The target was a ChsH2 C-terminal OB-fold domain-containing protein from Chloroflexota, possibly just one domain of it.

Target sequence: MINEYKNGLTKNRIIGALCPKCETKFLLPRPICNVCNNNNLEHIELSGKGVVIGFTQVAVVPTKMSKIGFSAENPYWTCIVALEEGINIPAVLNVTGIDSFKQPFIGMKVSAVFGRENRIYFEPI

Starting nanobody, numbered sequentially: QVQLQESGGGLVQAGGSLRLSCAASGRSFIVLDMGWYRQAPGKERELVATITIYDTTNYADSVRGRFTIARDNAKNTVYLQMNSLNPEDTAVYYCNALIVNLRTFANYHYWGQGTQVTVSS

Predicted structure:
């Protein structure tokens, strides 16, 4: 299950699961629906599109992030994205590739970008 | 705390038109996808039309070309324009929305109470 998810990320795909009985969708492939206990779930590709539902600026950066240039003077954003499928993903939010004055806001439309080390971050659309 | 309220149903002659509306109200929420379903007496609830937050639409084959779904994100409202109605369209029409609660981050499908559409011959 987790290997299928990681393999999907290397192909720029987000692989989740759909329970055809109750129509619940899950971020990761899984054998059993924890809502209705159906054991015949389908793998689905998630859109990677959604909206920001929460965000924070990280100015006291972890060592890993400071090694790539983030600091109190160059902070980064984290967010929670609700995908249009109704699945929430915490991730880094990169707004630096758009107009220099744009800040995150609740409801900002974003799409997934597939980074190194099987990581997903989001960018404004 | 979020509620969906349908309106616009009623009795109409075959060949006529109706426009359904469904507004989401409440506090601290974002509406993701919205749609319309219907249930005729003695039948299962069936999909009529859906629309994503990016305005991508999907229609049941039985209504394609006659019904149009649209949304107004500023009002958290979805509309269903129903043209060329026939008696087989008679049903209770339900609004559905996938909604994010911004206080709990719980995502849930909400259903309206339904609005009756009756098409007479």
């Amino acid at each position: 299950m987790i290997n299928e998810y990681k393999n999907g990320l290397t192909k720029n795909r987000i692989i989740g699961a759909l329970c055809p009985k109750c129509e619940t969708k899950f971020l990761l492939p899984r054998p059993i629906c924890n809502v209705c206990n159906n054991n015949n779930l389908e793998h689905i590709e998630l859109s990677g599109k959604g909206v920001v539902i929460g965000f924070t600026q990280v100015a006291v950066v972890p060592t890993k992030m400071s090694k790539i240039g983030f600091s109190a003077e160059n902070p980064y954003w984290t967010c929670i994205v609700a995908l249009e499928e109704g699945i929430n993903i915490p991730a880094v939010l990169n707004v630096t590739g758009i107009d220099s004055f744009k800040q995150p806001f609740i409801g900002m439309k974003v799409s997934a970008v597939f980074g190194r080390e099987n990581r997903i971050y989001f960018e404004p659309i | 705390q979020v509620q969906l309220q349908e309106s616009g149903g009623g009795l109409v002659q075959a060949g006529g038109s109706l426009r359904l509306s469904c507004a989401a109200s409440g506090r601290s929420f974002i509406v993701l996808d919205m749609g319309w379903y219907r249930q005729a007496p003695g039948k299962e609830r069936e999909l009529v039309a859906t629309i994503t937050i990016y305005d991508t639409t999907n229609y049941a084959d039985s209504v394609r070309g006659r019904f149009t779904i649209a949304r107004d994100n500023a009002k958290n409202t979805v509309y269903l324009q129903m043209n060329s109605l026939n008696p087989e369209d008679t049903a209770v029409y339900y609004c559905n929305a996938l909604i994010v609660n911004l206080r709990t981050f719980a995502n849930y499908h909400y259903w309206g109470q339904g609005t009756q559409v009756t098409v007479s011959s």

All structures and binding effects here are model predictions, and experiments might show something different.

## Mutant 1: Ile53Leu and Leu98Val

Combining Ile53Leu in the binder's CDR2 with Leu98Val in CDR3 was predicted to be roughly neutral. Neither the starting design nor this mutant could be placed reliably on the target, so there were no contacts to compare. The starting design was retained.

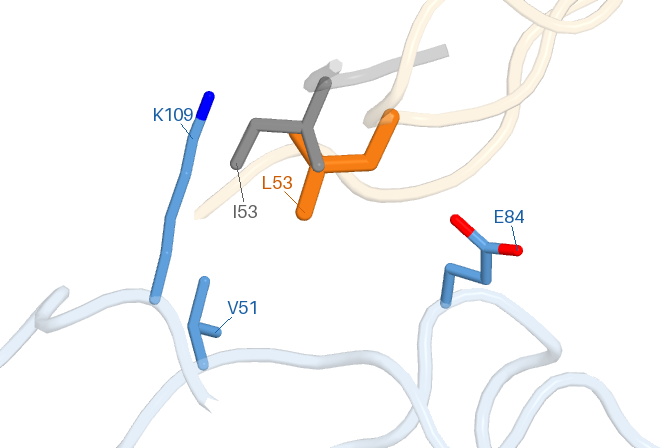
Ile53Leu near target Val51, Glu84 and Lys109, with the old side chain gray, the new one orange and target residues blue. These views use one predicted model apiece and draw its polar contacts as dashes; some don't hold up in repeat predictions, and the text doesn't count them.

## Mutant 2: Leu98Val

Alone, Leu98Val scored below the starting design and was dropped. Valine is shorter than leucine and branches closer to the backbone, but with the binding position still uncertain, no contact could explain the decline.

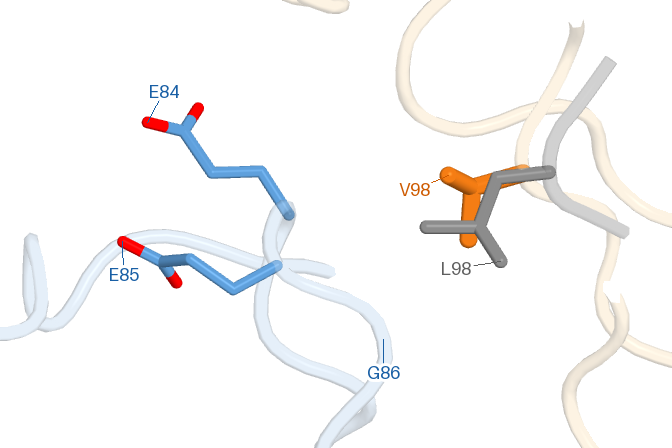
Leu98Val with target Glu84, Glu85 and Gly86.

## Mutant 3: Tyr54Ser

Tyr54Ser in CDR2 was predicted to bind far more tightly. A well-defined complex now emerged, in which Ser54 hydrogen-bonded to target Glu84 through both backbone and side chain. A small hydroxyl group is a good partner for a carboxylate, and these bonds may have helped anchor the loop. This became the best design so far.

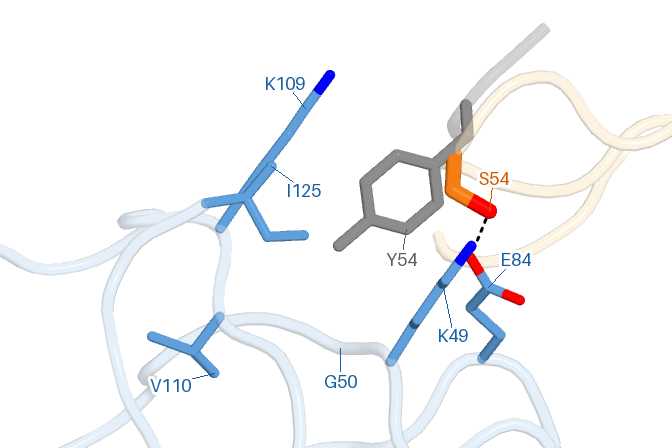
Tyr54Ser among target Lys49, Gly50, Glu84 and Lys109.

## Mutant 4: Phe105His

Phe105His in CDR3 was expected to enhance affinity and was carried forward. Phenylalanine had rested against target Ile53 and Ile80. The smaller histidine gave up Ile80 but kept the Ile53 contact and the bond from its own backbone to target Asn88.

Elsewhere, binder Leu32 came to lie against target Glu84, while binder Asp33 was no longer close to that glutamate. Separating two negative charges may have contributed to the gain.

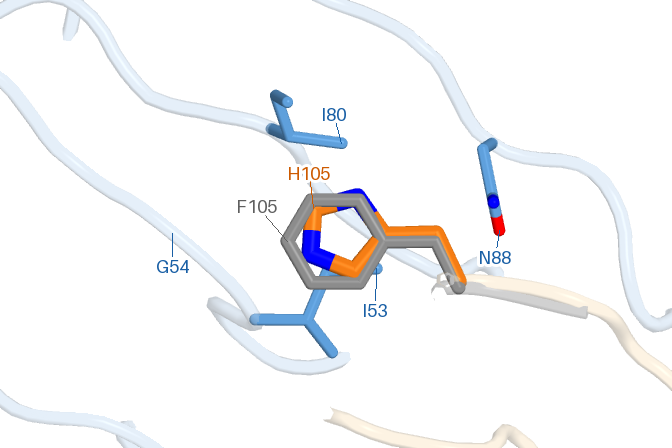
Phe105His with target Ile53, Ile80 and Asn88.

## Mutant 5: Ile30Leu

The CDR1 mutation Ile30Leu was predicted to be strongly deleterious. Isoleucine had touched target Val51, whereas leucine met target Gly107 instead. Around target Glu84, binder Leu32 lost contact, binder Ser54 lost its backbone hydrogen bond, and binder Asp33 drew close again. Merely moving a side-chain branch seemed to have disturbed the fit of both CDR1 and CDR2, and Ile30 stayed.

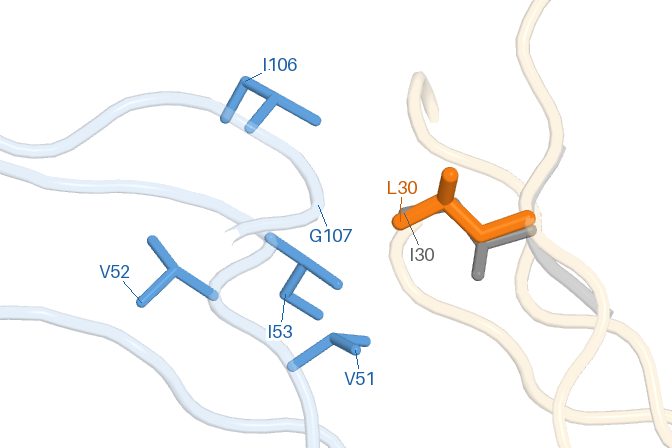
Ile30Leu with target Val51, Ile53 and Gly107.

## Mutant 6: Thr52Asp

With Thr52Asp in CDR2, predicted binding was much weaker, and the mutant was discarded. Threonine had both nestled against target Glu84 and hydrogen-bonded to it. Aspartate would replace a hydrogen-bond donor with a negative charge beside that carboxylate, a likely reason the mutant had no reliable binding position.

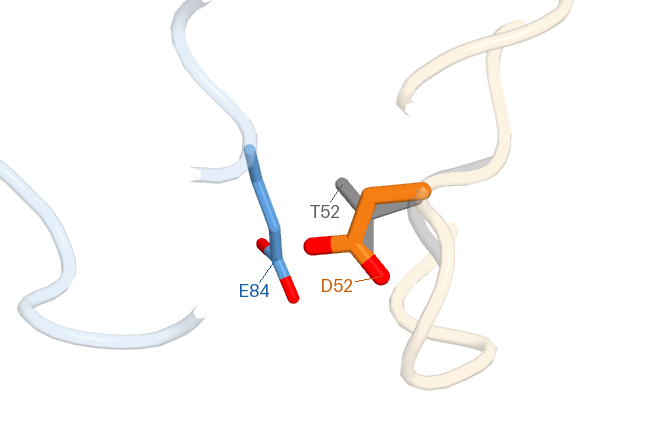
Thr52Asp beside target Glu84, overlaid on the earlier design's pose.

## Mutant 7: Leu98Phe

Leu98Phe scored far below the best design so far. Like leucine, phenylalanine lay against target Glu85 and Gly86. However, binder Leu32 lost target Ala82, and binder Asn107 lost its hydrogen bond to target Asn88. The bulkier ring probably kept its own contacts at its neighbors' expense, and Leu98 was retained.

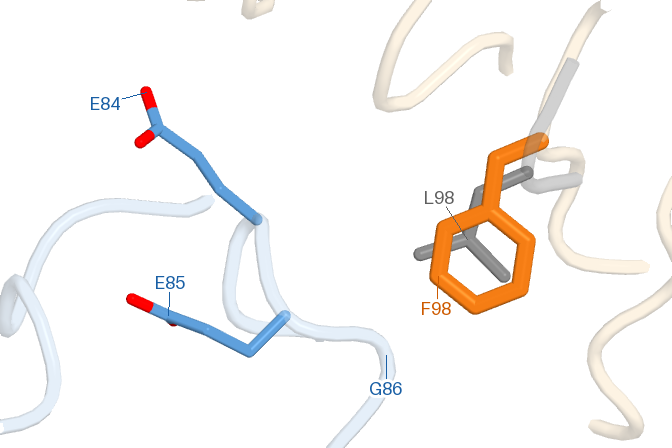
Leu98Phe with target Glu84, Glu85 and Gly86.

## Mutant 8: Ile53Val and Leu102Ala

Together, Ile53Val in CDR2 and Leu102Ala in CDR3 were expected to reduce affinity sharply, and neither was kept. Binder Ile53 had touched target Val51 and Glu84 and bonded through its backbone to target Lys109. Binder Leu102 had covered target Ile53 and Ile106.

The mutant no longer docked convincingly. Both mutations removed nonpolar surface, but their separate effects could not be told apart.

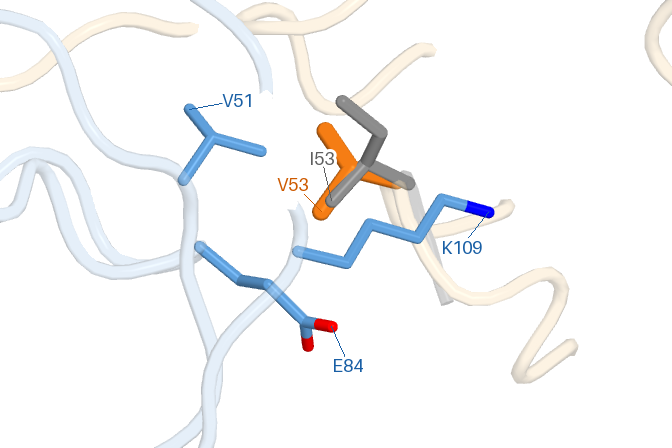
Ile53Val near target Val51, Glu84 and Lys109, overlaid on the earlier design's pose.

## Mutant 9: Leu102Gln

Leu102Gln was predicted to bind far more weakly and was set aside. Leucine's contacts with target Ile53 and Ile106 gave way to an uncertain complex. Glutamine is similar in size, but isoleucine side chains offer its amide no hydrogen bonds to replace those with water. This suggested that the position needed nonpolar character.

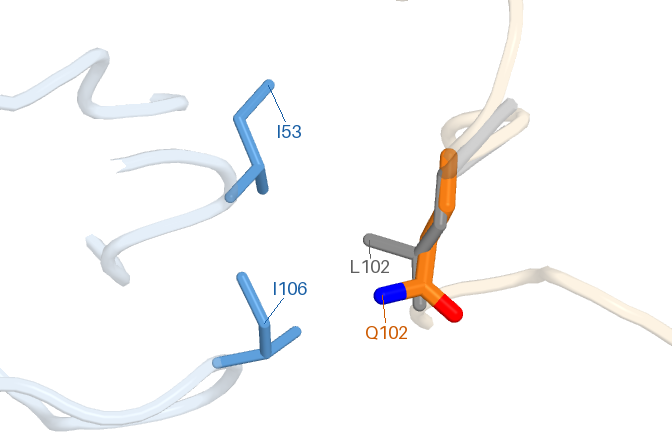
Leu102Gln near target Ile53 and Ile106, overlaid on the earlier design's pose.

## Mutant 10: Ser54Phe and Ile99Val

Ser54Phe in CDR2, paired with Ile99Val in CDR3, was predicted to be beneficial. Serine's hydrogen bonds to target Glu84 were exchanged for broad contact between the phenyl ring and target Lys49, Gly50, Glu84, Lys109 and Ile125, although binder Ile53 lost touch with Glu84. Lysine and glutamate have hydrocarbon stems, so even charged residues can cradle a ring.

Position 99 had no persistent target contact before or after. That made Phe54 the likelier source of the gain, though it was not tested separately. Both mutations entered the best design so far.

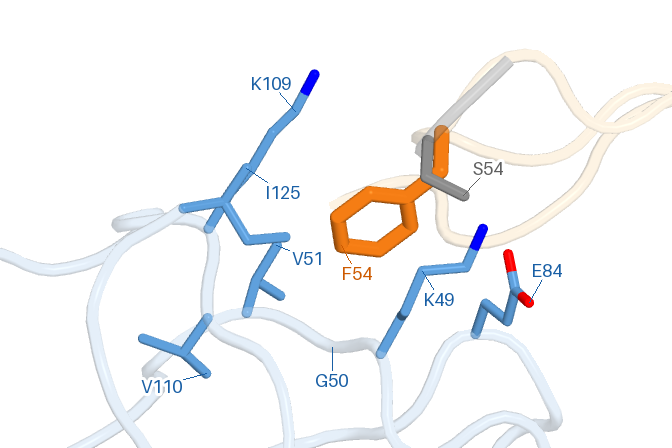
Ser54Phe among target Lys49, Gly50, Glu84, Lys109 and Ile125.

## Mutant 11: Asn107Asp

A large reduction in affinity was expected from Asn107Asp in CDR3. Asparagine had hydrogen-bonded to target Asn88 and to the backbone of target Gly86. Aspartate still touched Gly86 but made neither bond, and binder Leu98 lost target Glu85. The two side chains are nearly identical in shape, so the missing amide donor, the added charge, or both probably mattered. Asn107 remained.

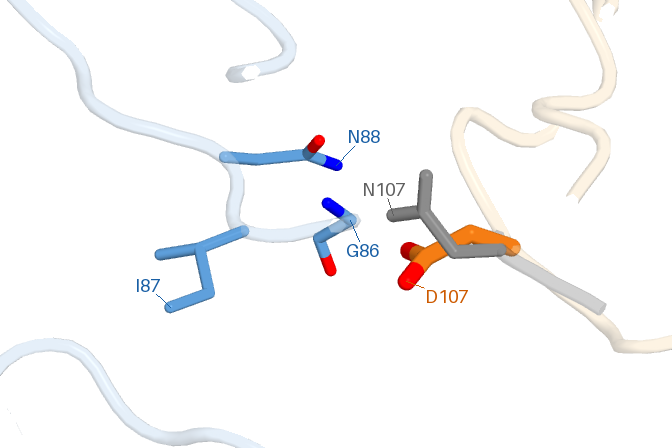
Asn107Asp with target Gly86, Ile87 and Asn88.

## Mutant 12: Phe54Tyr

Phe54Tyr, which restored the starting residue, scored far below the best design so far. Tyrosine kept the contacts with target Lys49, Gly50, Lys109 and Ile125 and added hydrogen bonds to the backbone of target Gly50 and Val110, but lost target Glu84.

Accommodating the hydroxyl may have pulled the ring off Glu84, though the contacts did not fully explain so large a drop. Extra hydrogen bonds were no guarantee of a better prediction, and Phe54 stayed.

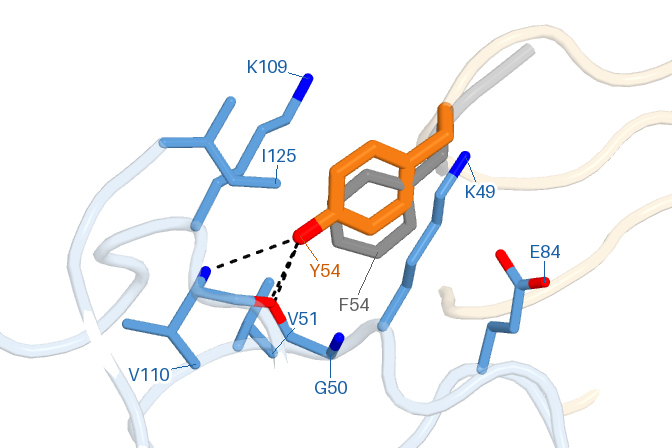
Phe54Tyr among target Gly50, Glu84, Lys109 and Val110.

## Mutant 13: Thr52Asn and Phe54Thr

The CDR2 pair Thr52Asn and Phe54Thr was predicted to bind more weakly and was not adopted. Asn52 reproduced threonine's contact and hydrogen bond with target Glu84. Thr54, however, reached only target Lys49, leaving the rest of the ring's site uncovered. That loss was the more plausible cause, although neither mutation was isolated.

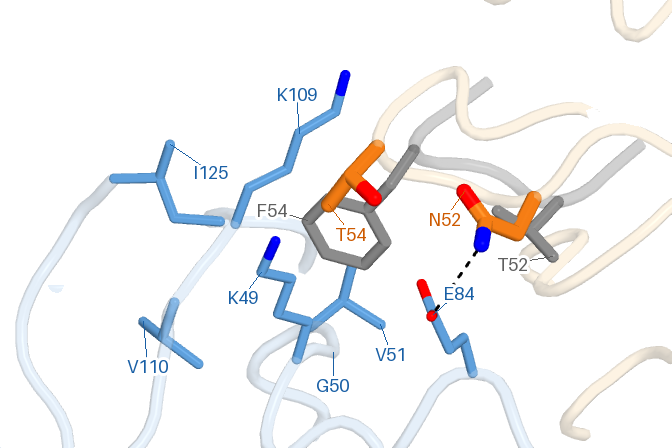
Phe54Thr, made with Thr52Asn, near target Lys49, Glu84 and Lys109.

## Mutant 14: Val100Ala

Val100Ala in CDR3 was predicted to be deleterious. Valine had sat against target Ile53 and Ala82, which alanine only grazed. Removing two methyl groups probably left a gap over this nonpolar patch, and Val100 was kept.

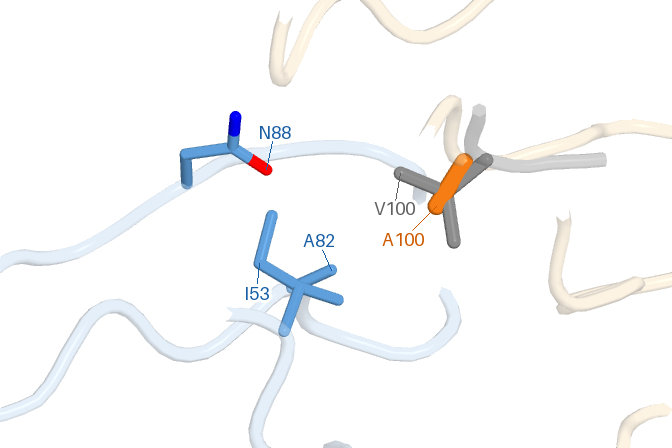
Val100Ala with target Ile53, Ala82 and Asn88.

## Mutant 15: Leu102Ile

Leu102Ile scored about level with the best design so far, which remained unchanged. Isoleucine held on to target Ile106 while losing target Ile53. Set beside the glutamine result, this suggested that hydrophobicity mattered more here than exact shape.

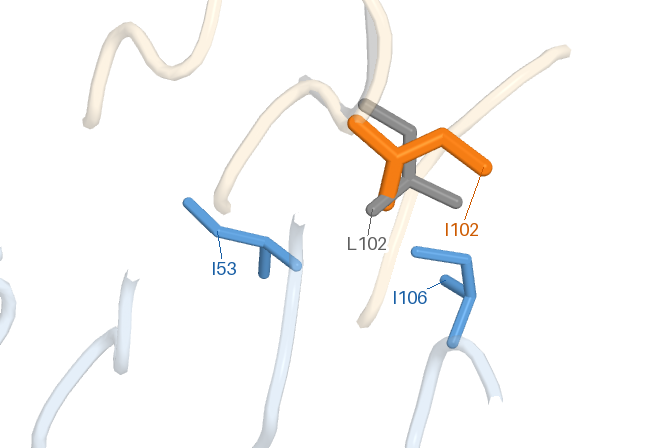
Leu102Ile with target Ile53 and Ile106.

## Mutant 16: Leu98Arg and His105Arg

Introducing Leu98Arg and His105Arg into CDR3 was expected to reduce affinity greatly. Arg98 traded leucine's contacts with target Glu85 and Gly86 for a hydrogen bond to the backbone of target Glu84. Arg105 still touched target Ile53 and kept its backbone bond to target Asn88, but lacked the bond histidine had by now formed with the Ile53 backbone.

Binder Leu32 also lost target Ala82 and Glu84, and binder Thr52 no longer sat snugly against Glu84. Despite the nearby acidic residues, the long, positive side chains seemed to disrupt the fit. Neither could be blamed alone, and both were dropped.

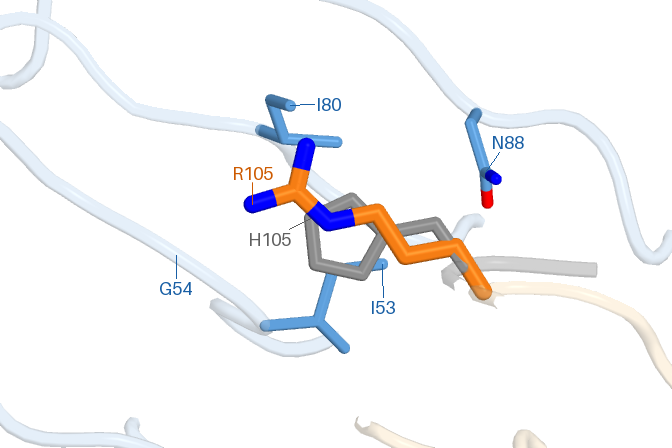
His105Arg with target Ile53, Ile80 and Asn88.

## Mutant 17: Phe54Glu and Asn107Leu

Phe54Glu with Asn107Leu was predicted to bind much more weakly, and the pair was rejected. No dependable complex remained. Glutamate would replace the ring with a negative charge near target Glu84, albeit also near two lysines, while leucine could not make asparagine's hydrogen bonds to target Gly86 and Asn88. Either change could have been responsible.

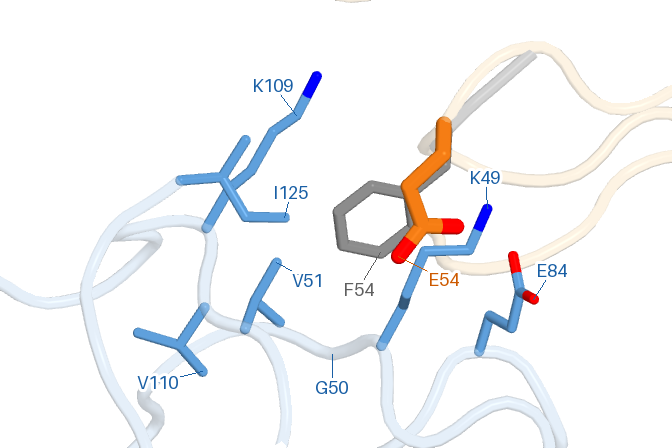
Phe54Glu near target Lys49, Glu84 and Lys109, overlaid on the earlier design's pose.

## Mutant 18: Thr52Leu

Thr52Leu was predicted to be highly deleterious and was not kept. Leucine still touched target Glu84 but could not hydrogen-bond to it. Binder Ile53 also lost its backbone bond to target Lys109, and binder Leu98 lost target Glu85. Together with the aspartate result, this pointed to a need for a compact, uncharged donor.

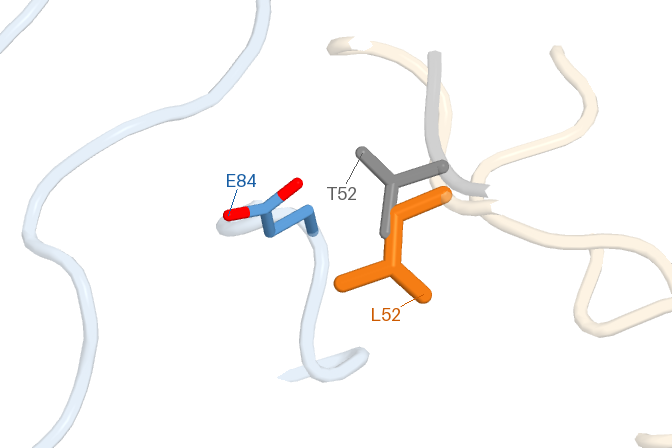
Thr52Leu beside target Glu84.

## The final design

Mutant 10 was the best overall, differing from the start by Tyr54Phe, Ile99Val and Phe105His. It was predicted to bind far more tightly than the starting nanobody, through a confidently modelled interface.

Final sequence: QVQLQESGGGLVQAGGSLRLSCAASGRSFIVLDMGWYRQAPGKERELVATITIFDTTNYADSVRGRFTIARDNAKNTVYLQMNSLNPEDTAVYYCNALVVNLRTHANYHYWGQGTQVTVSS

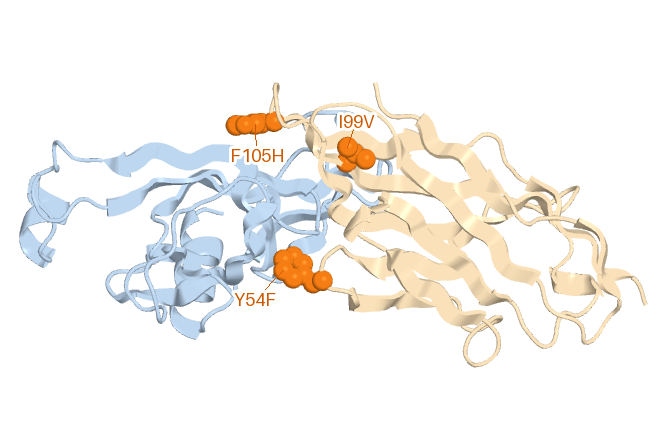
The whole final complex, with the target pale blue, the binder pale orange and the side chains that differ from the start as orange spheres.

## What the predictions favor

Around target Glu84, the predictions favor a small, neutral hydrogen-bond donor at binder position 52 and phenylalanine at 54, spreading across target Lys49, Gly50, Glu84, Lys109 and Ile125. Binder Leu32 adds contact with target Ala82 and Glu84, while the backbone of binder Ile53 bonds to target Lys109.

The nonpolar contacts call for well-fitted aliphatic side chains: binder Ile30 on target Val51, Leu98 on target Glu85 and Gly86, Val100 on target Ile53 and Ala82, and leucine or isoleucine at 102 on target Ile106. Binder His105 and Asn107 supply hydrogen bonds to target Asn88 and to the backbone of target Ile53 and Gly86.

The predictions argue against aspartate at binder position 52 or 107, leucine at 30 or 52, tyrosine at 54, a bulky ring at 98, a shortened side chain at 100, a polar one at 102, and paired arginines at 98 and 105.